# Fitting a minibinder to a helix-turn-helix regulator

A tryptophan sits on a helix of our target, a helix-turn-helix transcriptional regulator from the Terrabacteria group. The starting design, a 72-residue minibinder with three helices, gathers its first and third helices around this broad aromatic side chain.

Target: MAYLPGGDSQAHRGVRFEVSGNIEGPPVEDVLGALADPTRRQILDRLAGSGEATATTLTAEMSVSRQAVVQHLAILEAAGLVKGYRIGRERRFIVVPRRLTETARWMDRLAAQWDGRLAAIKRIAEQAHQAGLESPGRQKENEQPETDRS

Starting binder: QPTAEERILAIFEEAFRESGRVVKKYFAIFGSDPGGDLARLLDSSGFARSAKRLDRTRQAARDFIERFLRES

Computed backbone of the complex, before any changes:
């Protein structure tokens, strides 16, 4: 299906339908970006299982340097997926599920808006179909009036 | 004034593109759920369920629109 001519301008804000893609909520791309790295997913897996850990403990279970683990934890913390607190000279980290829950709720709101959009689309399509049925002569009129002929 | 097809496509295109970025990235990351404690975290937070719901609703709209345009 080729993009409609207005299609290459559909992403322009000149298209009149402002869809609710601007629903306020957590920046879902930041959460998914933090989760995109397999090492960060491994860190989260370990933290979710153990409850808490230090960079030293995580490094012992992984094939990356301690400095890399610290950098990954900083990224996870900036995304709100873990929280660090100090005990002695090292920080302990725990999983914070709140940002995942907030993102889930944001996605649920988008899904609900899709339900409304689909309903609106179905109404437009049904109205156009009914107009064609209620004026069948007008569709035939694309062909000709009935002086016709035999 | 815009046709029914133009109105329908306007509603669909921006919303599908926007939600598609999120859904595609989610499935690129977690398409084959590895299990483990991360999978349990994604389930208990609702994250996995909501991503799958979003994908299903946007695809239902796409399927309807494709049928409508094919039949127009």
């Amino acid at each position: 299906m080729a993009y409609l001519p207005g299609g290459d301008s559909q992403a322009h804000r000149g298209v009149r339908f402002e869809v609710s893609g601007n629903i306020e909520g957590p920046p879902v791309e930041d959460v998914l970006g933090a989760l995109a790295d397999p090492t960060r997913r491994q860190i989260l897996d370990r933290l979710a299982g153990s409850g808490e850990a230090t960079a030293t403990t995580l490094t012992a279970e992984m094939s990356v340097s301690r400095q890399a683990v610290v950098q990954h934890l900083a990224i996870l913390e900036a995304a709100g997926l873990v929280k660090g607190y100090r005990i002695g000279r090292e920080r302990r980290f725990i999983v914070v599920p709140r940002r995942l829950t907030e993102t889930a709720r944001w996605m649920d709101r988008l899904a609900a808006q899709w339900d409304g959009r689909l309903a609106a689309i179905k109404r437009i399509a049904e109205q156009a179909h009914q107009a064609g049925l209620e004026s069948p002569g007008r569709q035939k009129e694309n062909e000709q009036p009935e002086t016709d002929r035999s | 004034q815009p046709t029914a097809e133009e109105r329908i496509l306007a509603i669909f295109e921006e919303a599908f593109r926007e939600s598609g970025r999120v859904v595609k990235k989610y499935f690129a990351i977690f398409g084959s759920d590895p299990g483990g404690d991360l999978a349990r975290l994604l389930d208990s937070s609702g994250f996995a369920r909501s991503a799958k719901r979003l994908d299903r609703t946007r695809q239902a709209a796409r399927d309807f629109i494709e049928r409508f345009l094919r039949e127009s």

Each trial makes one mutation in the parent, meaning the best binder so far. All structures and outcomes here come from computation, and none has been measured in an experiment.

## 1. What does Arg58 to Tyr do?

Arg58, on the binder's third helix, rests against that tryptophan, the target's Trp114.

Result: The variant falls far behind in the prediction. It has no reliable placement on the target, so contacts cannot explain the loss.

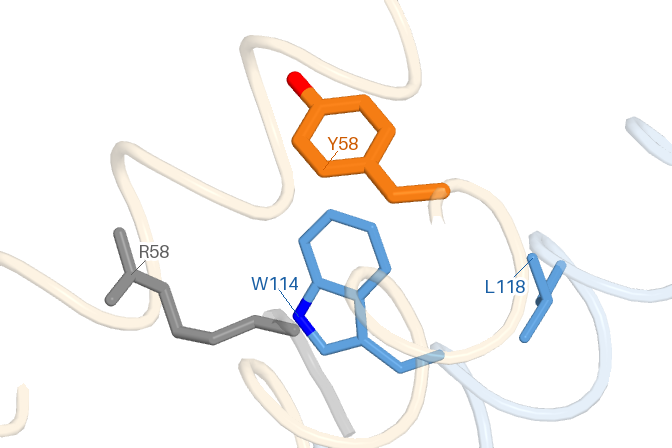
Arg58 to Tyr, overlaid on the parent's pose near target Trp114 and Leu118, with the old side chain gray, the new one orange and target residues blue. Only one of the repeated predictions is pictured each time, with dashes for its possible hydrogen bonds; the description keeps to bonds found in a majority of the models.

## 2. How does Ile29 to Gln fare?

Ile29, on the binder's first helix, nestles against the target's Leu32, Leu35, Ala36 and Arg41.

Result: The modelled interaction gets much weaker. Glutamine touches Ala36 and makes a backbone hydrogen bond with Arg41, but leaves both leucines. A polar amide is probably a poor cover for this greasy patch, and a new salt bridge from binder Glu18 to target Arg117 does not compensate.

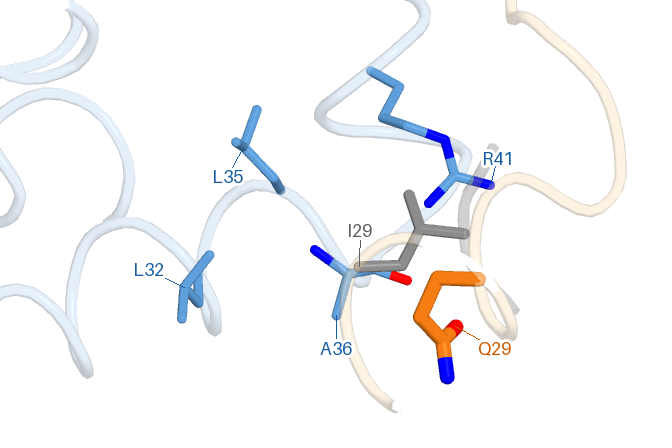
Ile29 to Gln beside target Leu32, Leu35, Ala36 and Arg41.

## 3. What comes of Thr57 to Lys?

Thr57, on the binder's third helix, only grazes the target's Ala111, Trp114 and Asp115.

Result: The mutation is predicted to stabilize the complex, and this variant becomes the parent. Lysine lies against those same residues and forms a salt bridge with Asp115. Its length likely lets the hydrocarbon stem fill a gap while the positive tip reaches the acid.

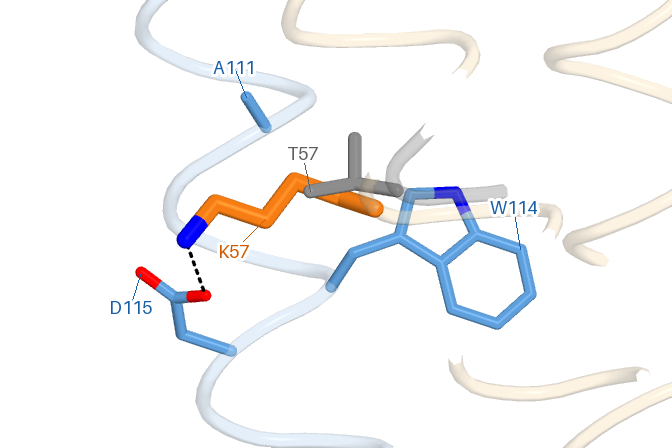
Thr57 to Lys beside target Ala111, Trp114 and Asp115.

## 4. What does Ser45 to Thr change?

Ser45, on the binder's second helix, touches the target's Leu100. Threonine adds a methyl group.

Result: The prediction is about level, and the parent keeps serine. Threonine also reaches target Pro97, but an added contact need not bring a gain.

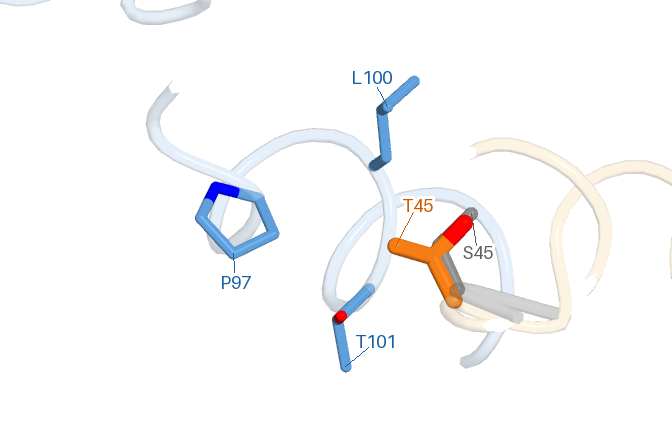
Ser45 to Thr near target Pro97, Leu100 and Thr101.

## 5. How does Phe68 to His compare?

Phe68, near the end of the binder's third helix, leans on the target's Ala125.

Result: The variant scores about the same as the parent and is set aside. Histidine makes no lasting contact with the target, which suggests the phenylalanine contributes little.

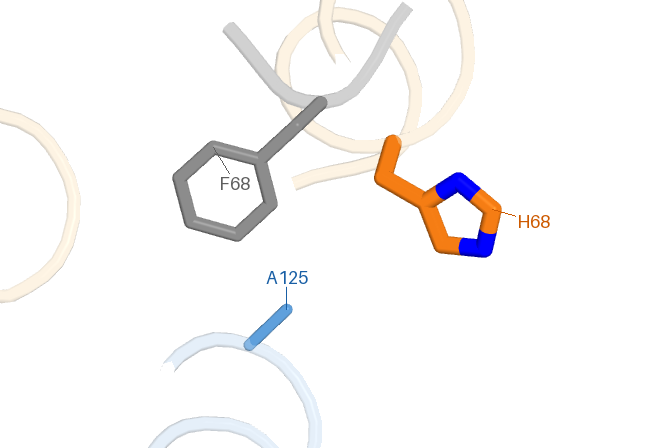
Phe68 to His near target Ala125.

## 6. What happens with Leu54 to Lys?

Leu54, on the binder's third helix, sits among the target's Met107, Leu110 and Ala111.

Result: This mutation is expected to hurt badly. No dependable bound arrangement emerges, leaving no new contacts to inspect. A plausible cause is the cost of burying a charge against nonpolar side chains.

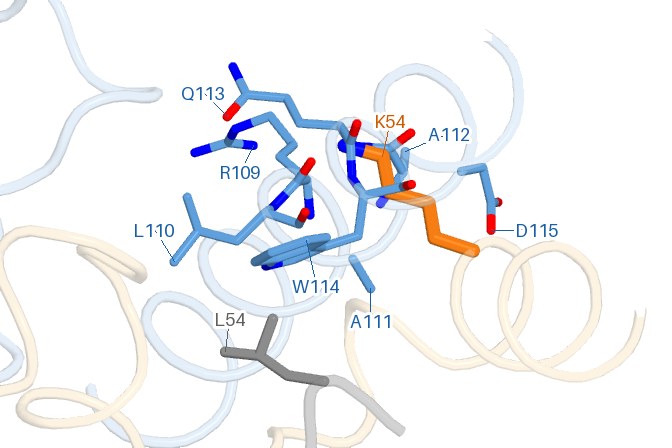
Leu54 to Lys, overlaid on the parent's pose near target Leu110, Ala111 and Trp114.

## 7. Where does Phe64 to Leu lead?

From the binder's third helix, Phe64 spreads across the target's Leu118, Ile121, Lys122 and Ala125.

Result: The modelled interaction gets weaker. Leucine holds on to Ile121 and Lys122 only, apparently too small to span the ring's footprint. The hydrogen bond from binder Ser19 to target Trp114 also disappears.

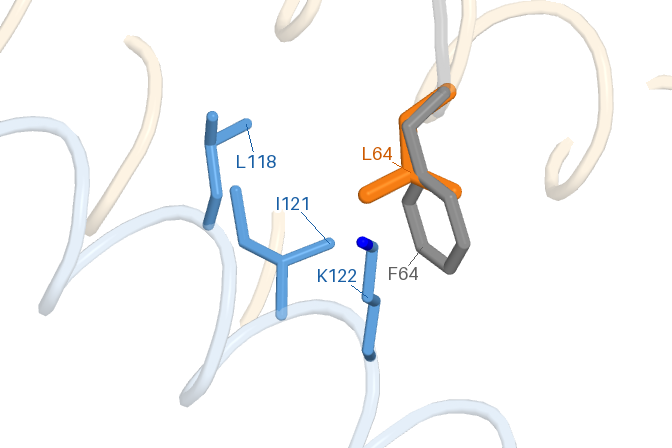
Phe64 to Leu near target Leu118, Ile121 and Lys122, with the parent overlaid on the new pose.

## 8. What does Ala15 to Val do?

Ala15, on the binder's first helix, meets the target's Trp114 and Arg117.

Result: Valine comes out behind in the prediction. It has the same neighbors, but binder Ser19 loses its hydrogen bond to Trp114, and binder Lys57 its packing against target Asp115. The added bulk may nudge a close fit out of alignment.

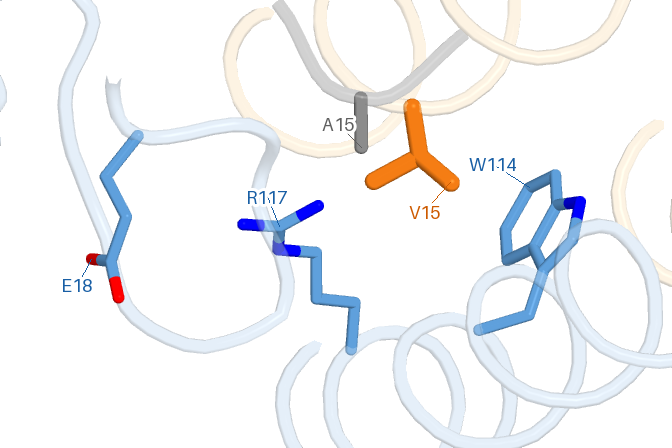
Ala15 to Val beside target Trp114 and Arg117.

## 9. How does Leu41 to Asn fare?

Leu41, on the binder's second helix, lies against the target's Leu44, Val95 and Leu100.

Result: The mutation is predicted to destabilize the complex severely. Asparagine leaves that cluster and hydrogen bonds to target Asp45, while binder Asp37 loses contacts with Asp45 and target Ala48. The new polar bond seems a poor trade for hydrophobic burial.

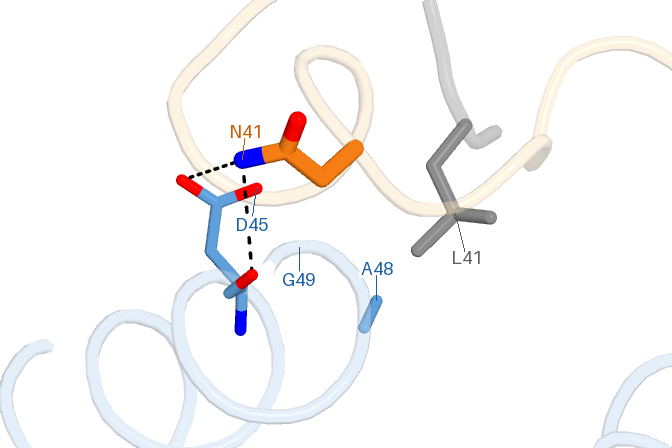
Leu41 to Asn near target Asp45, Ala48 and Gly49, with the parent overlaid on the new pose.

## 10. What comes of Val22 to Met?

Val22, on the binder's first helix, touches the target's Val28, Trp106 and Met107.

Result: The variant scores below the parent. Methionine keeps the same partners, although binder Lys57 no longer lies snugly against target Asp115. The longer chain may fit less neatly, but the contacts give no clear explanation.

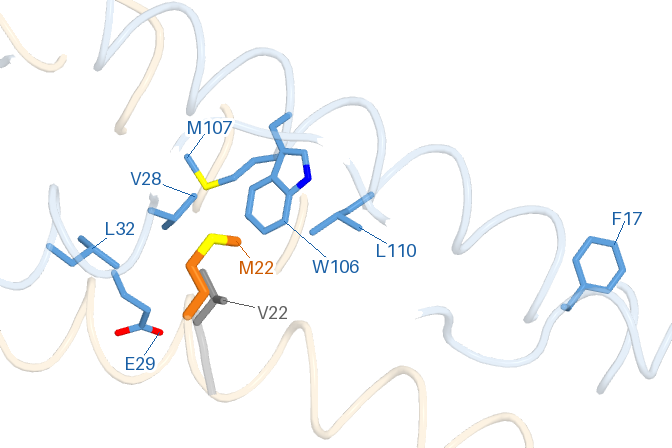
Val22 to Met among target Val28, Trp106 and Met107.

## 11. What does Phe68 to Met change?

Here the binder ring that leans on the target's Ala125 gives way to a flexible nonpolar chain.

Result: The modelled interaction is essentially unchanged, and Phe68 stays. Methionine just brushes Ala125, and binder Phe64 loses touch with it too. As with histidine, position 68 looks tolerant.

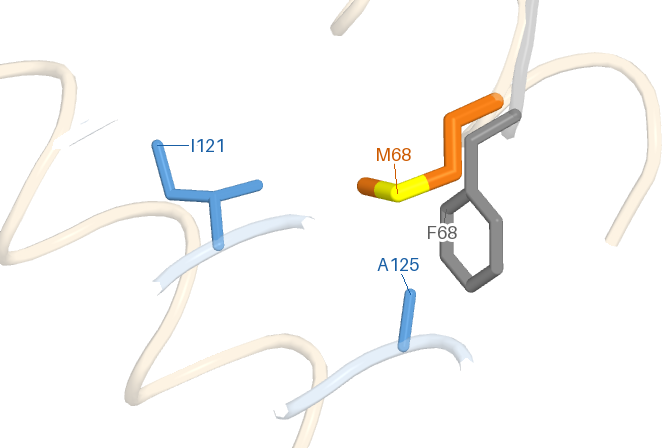
Phe68 to Met near target Ile121 and Ala125.

## 12. How does Ile65 to Val compare?

Ile65, on the binder's third helix, contacts the target's Ile121. Valine is similarly branched but one carbon smaller.

Result: Valine comes out ahead in the prediction and joins Lys57 in the new parent. It still touches Ile121, so the contacts do not explain the gain. Slightly less crowding is one possibility.

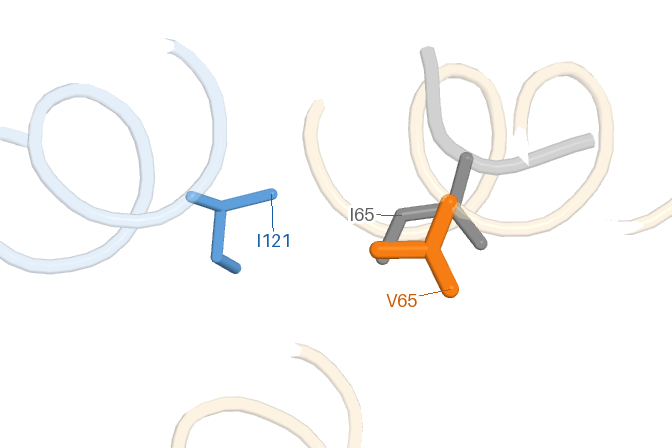
Ile65 to Val beside target Ile121.

## 13. What does Ser45 to Thr do in this parent?

With Val65 in place, the binder's Ser45 still rests on the target's Leu100.

Result: Once more the prediction hardly moves, and serine stays. Threonine adds target Pro97 as a neighbor and binder Leu42 meets Leu100, with no evident benefit.

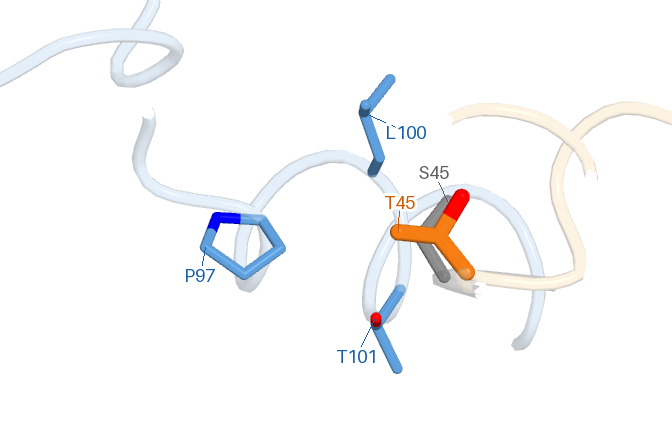
Ser45 to Thr beside target Pro97, Leu100 and Thr101.

## 14. What happens with Ser50 to Arg?

Ser50, on the binder's third helix, tucks against the target's Ala104 and Met107. It hydrogen bonds to the Ala104 backbone and to target Asp108.

Result: The mutation is expected to hurt. Arginine forms a salt bridge with Asp108 but gives up serine's hydrogen bonds. Binder Leu41, Arg53 and Leu54 also lose packing against target Leu44, Ala111 and Met107, respectively. The large side chain probably props the surfaces apart.

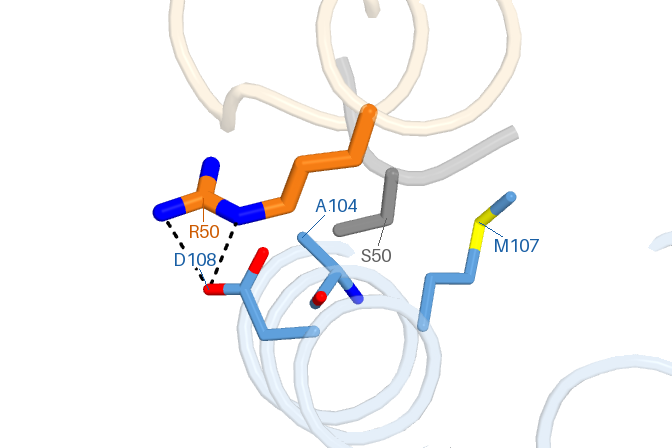
Ser50 to Arg beside target Ala104, Met107 and Asp108.

## 15. Where does Asp37 to Asn lead?

Asp37, on the binder's second helix, touches the target's Asp45, Ala48 and Gly49. It makes a backbone hydrogen bond with Asp45, and their negative charges sit close together.

Result: The variant scores on a par with the parent and is not kept. Asparagine removes the like-charge pairing and adds hydrogen bonds to Asp45. Water may soften both effects, though the contacts alone do not explain the tie.

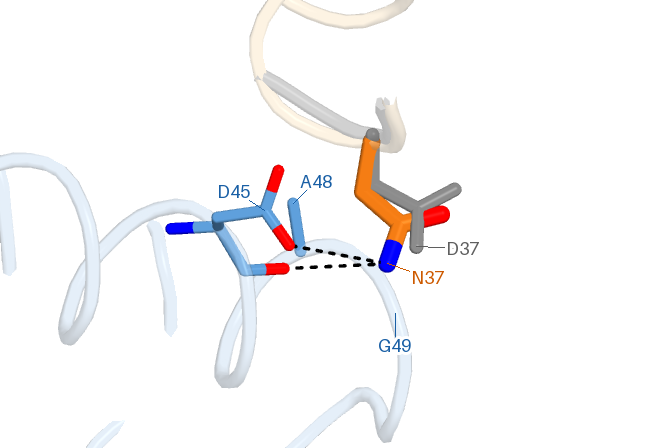
Asp37 to Asn beside target Asp45, Ala48 and Gly49.

## 16. How does Phe47 to Leu fare?

Phe47, early in the binder's third helix, is surrounded by the target's Val31, Leu32, Leu100, Thr103 and Met107.

Result: Predicted binding holds about steady, and the parent retains Phe47. Leucine covers a smaller patch of the target, made of Thr103, Ala104 and Met107. A nonpolar side chain without a ring apparently suffices here.

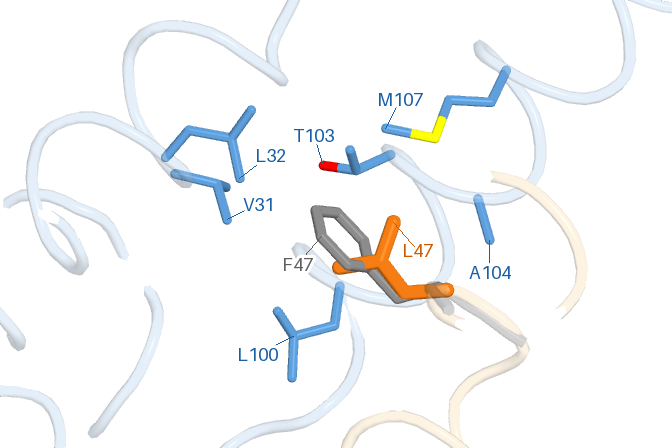
Phe47 to Leu among target Val31, Leu32, Leu100, Thr103, Ala104 and Met107.

## 17. What does Arg58 to Tyr do in this parent?

The binder's Arg58 still lies against the target's Trp114, now in a design carrying Lys57 and Val65.

Result: The modelled interaction gets weaker, though less drastically than in trial 1. Tyrosine touches Trp114, but binder Phe16 no longer does. Gains elsewhere, including a salt bridge from binder Glu18 to target Arg117, fall short. In both trials, a rigid ring may suit this space less well than flexible arginine.

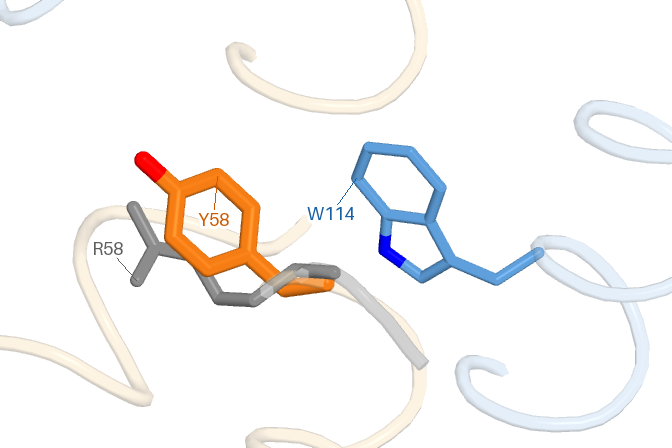
Arg58 to Tyr beside target Trp114.

## The best design and what the target wants

The best design comes from trial 12. It carries Thr57 to Lys and Ile65 to Val, scores above the starting binder and has a confidently predicted interface.

Final binder: QPTAEERILAIFEEAFRESGRVVKKYFAIFGSDPGGDLARLLDSSGFARSAKRLDRKRQAARDFVERFLRES

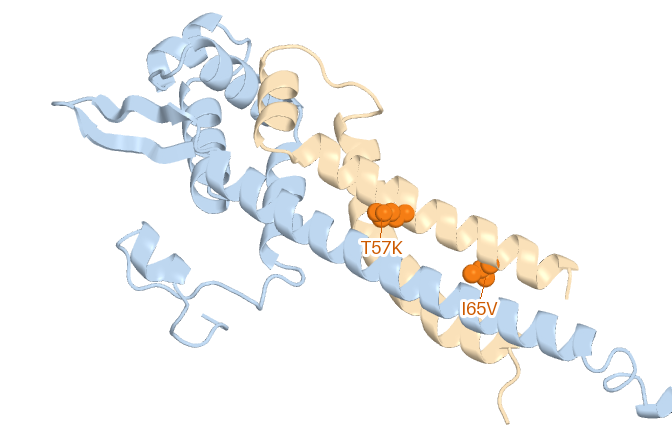
The final complex, with the target pale blue, the binder pale orange and the mutated side chains, Lys57 and Val65, as orange spheres.

The predictions favor nonpolar side chains on the target's hydrophobic patches. The clearest cases are binder Ile29, Leu41 and Leu54, where the polar or charged replacements tried are expected to be very costly. Shape counts too: binder position 64 prefers phenylalanine to leucine, and positions 22 and 65 prefer valine to the larger alternatives tried.

Around target Trp114, the favored arrangement has a small residue at binder position 15 and arginine over tyrosine at 58, with Phe12, Phe16 and Ser19 completing the enclosure. Positive charge appears useful where there is room to reach an acid, as binder Lys57 does with target Asp115. At binder position 50, a small hydrogen-bonding serine is preferred even to an arginine that makes a salt bridge.

Binder positions 37, 45, 47 and 68 accept the substitutions tried with little predicted change. Elsewhere, the predictions favor keeping hydrophobic packing over trading it for polar bonds, and avoiding extra bulk where the surfaces already meet closely.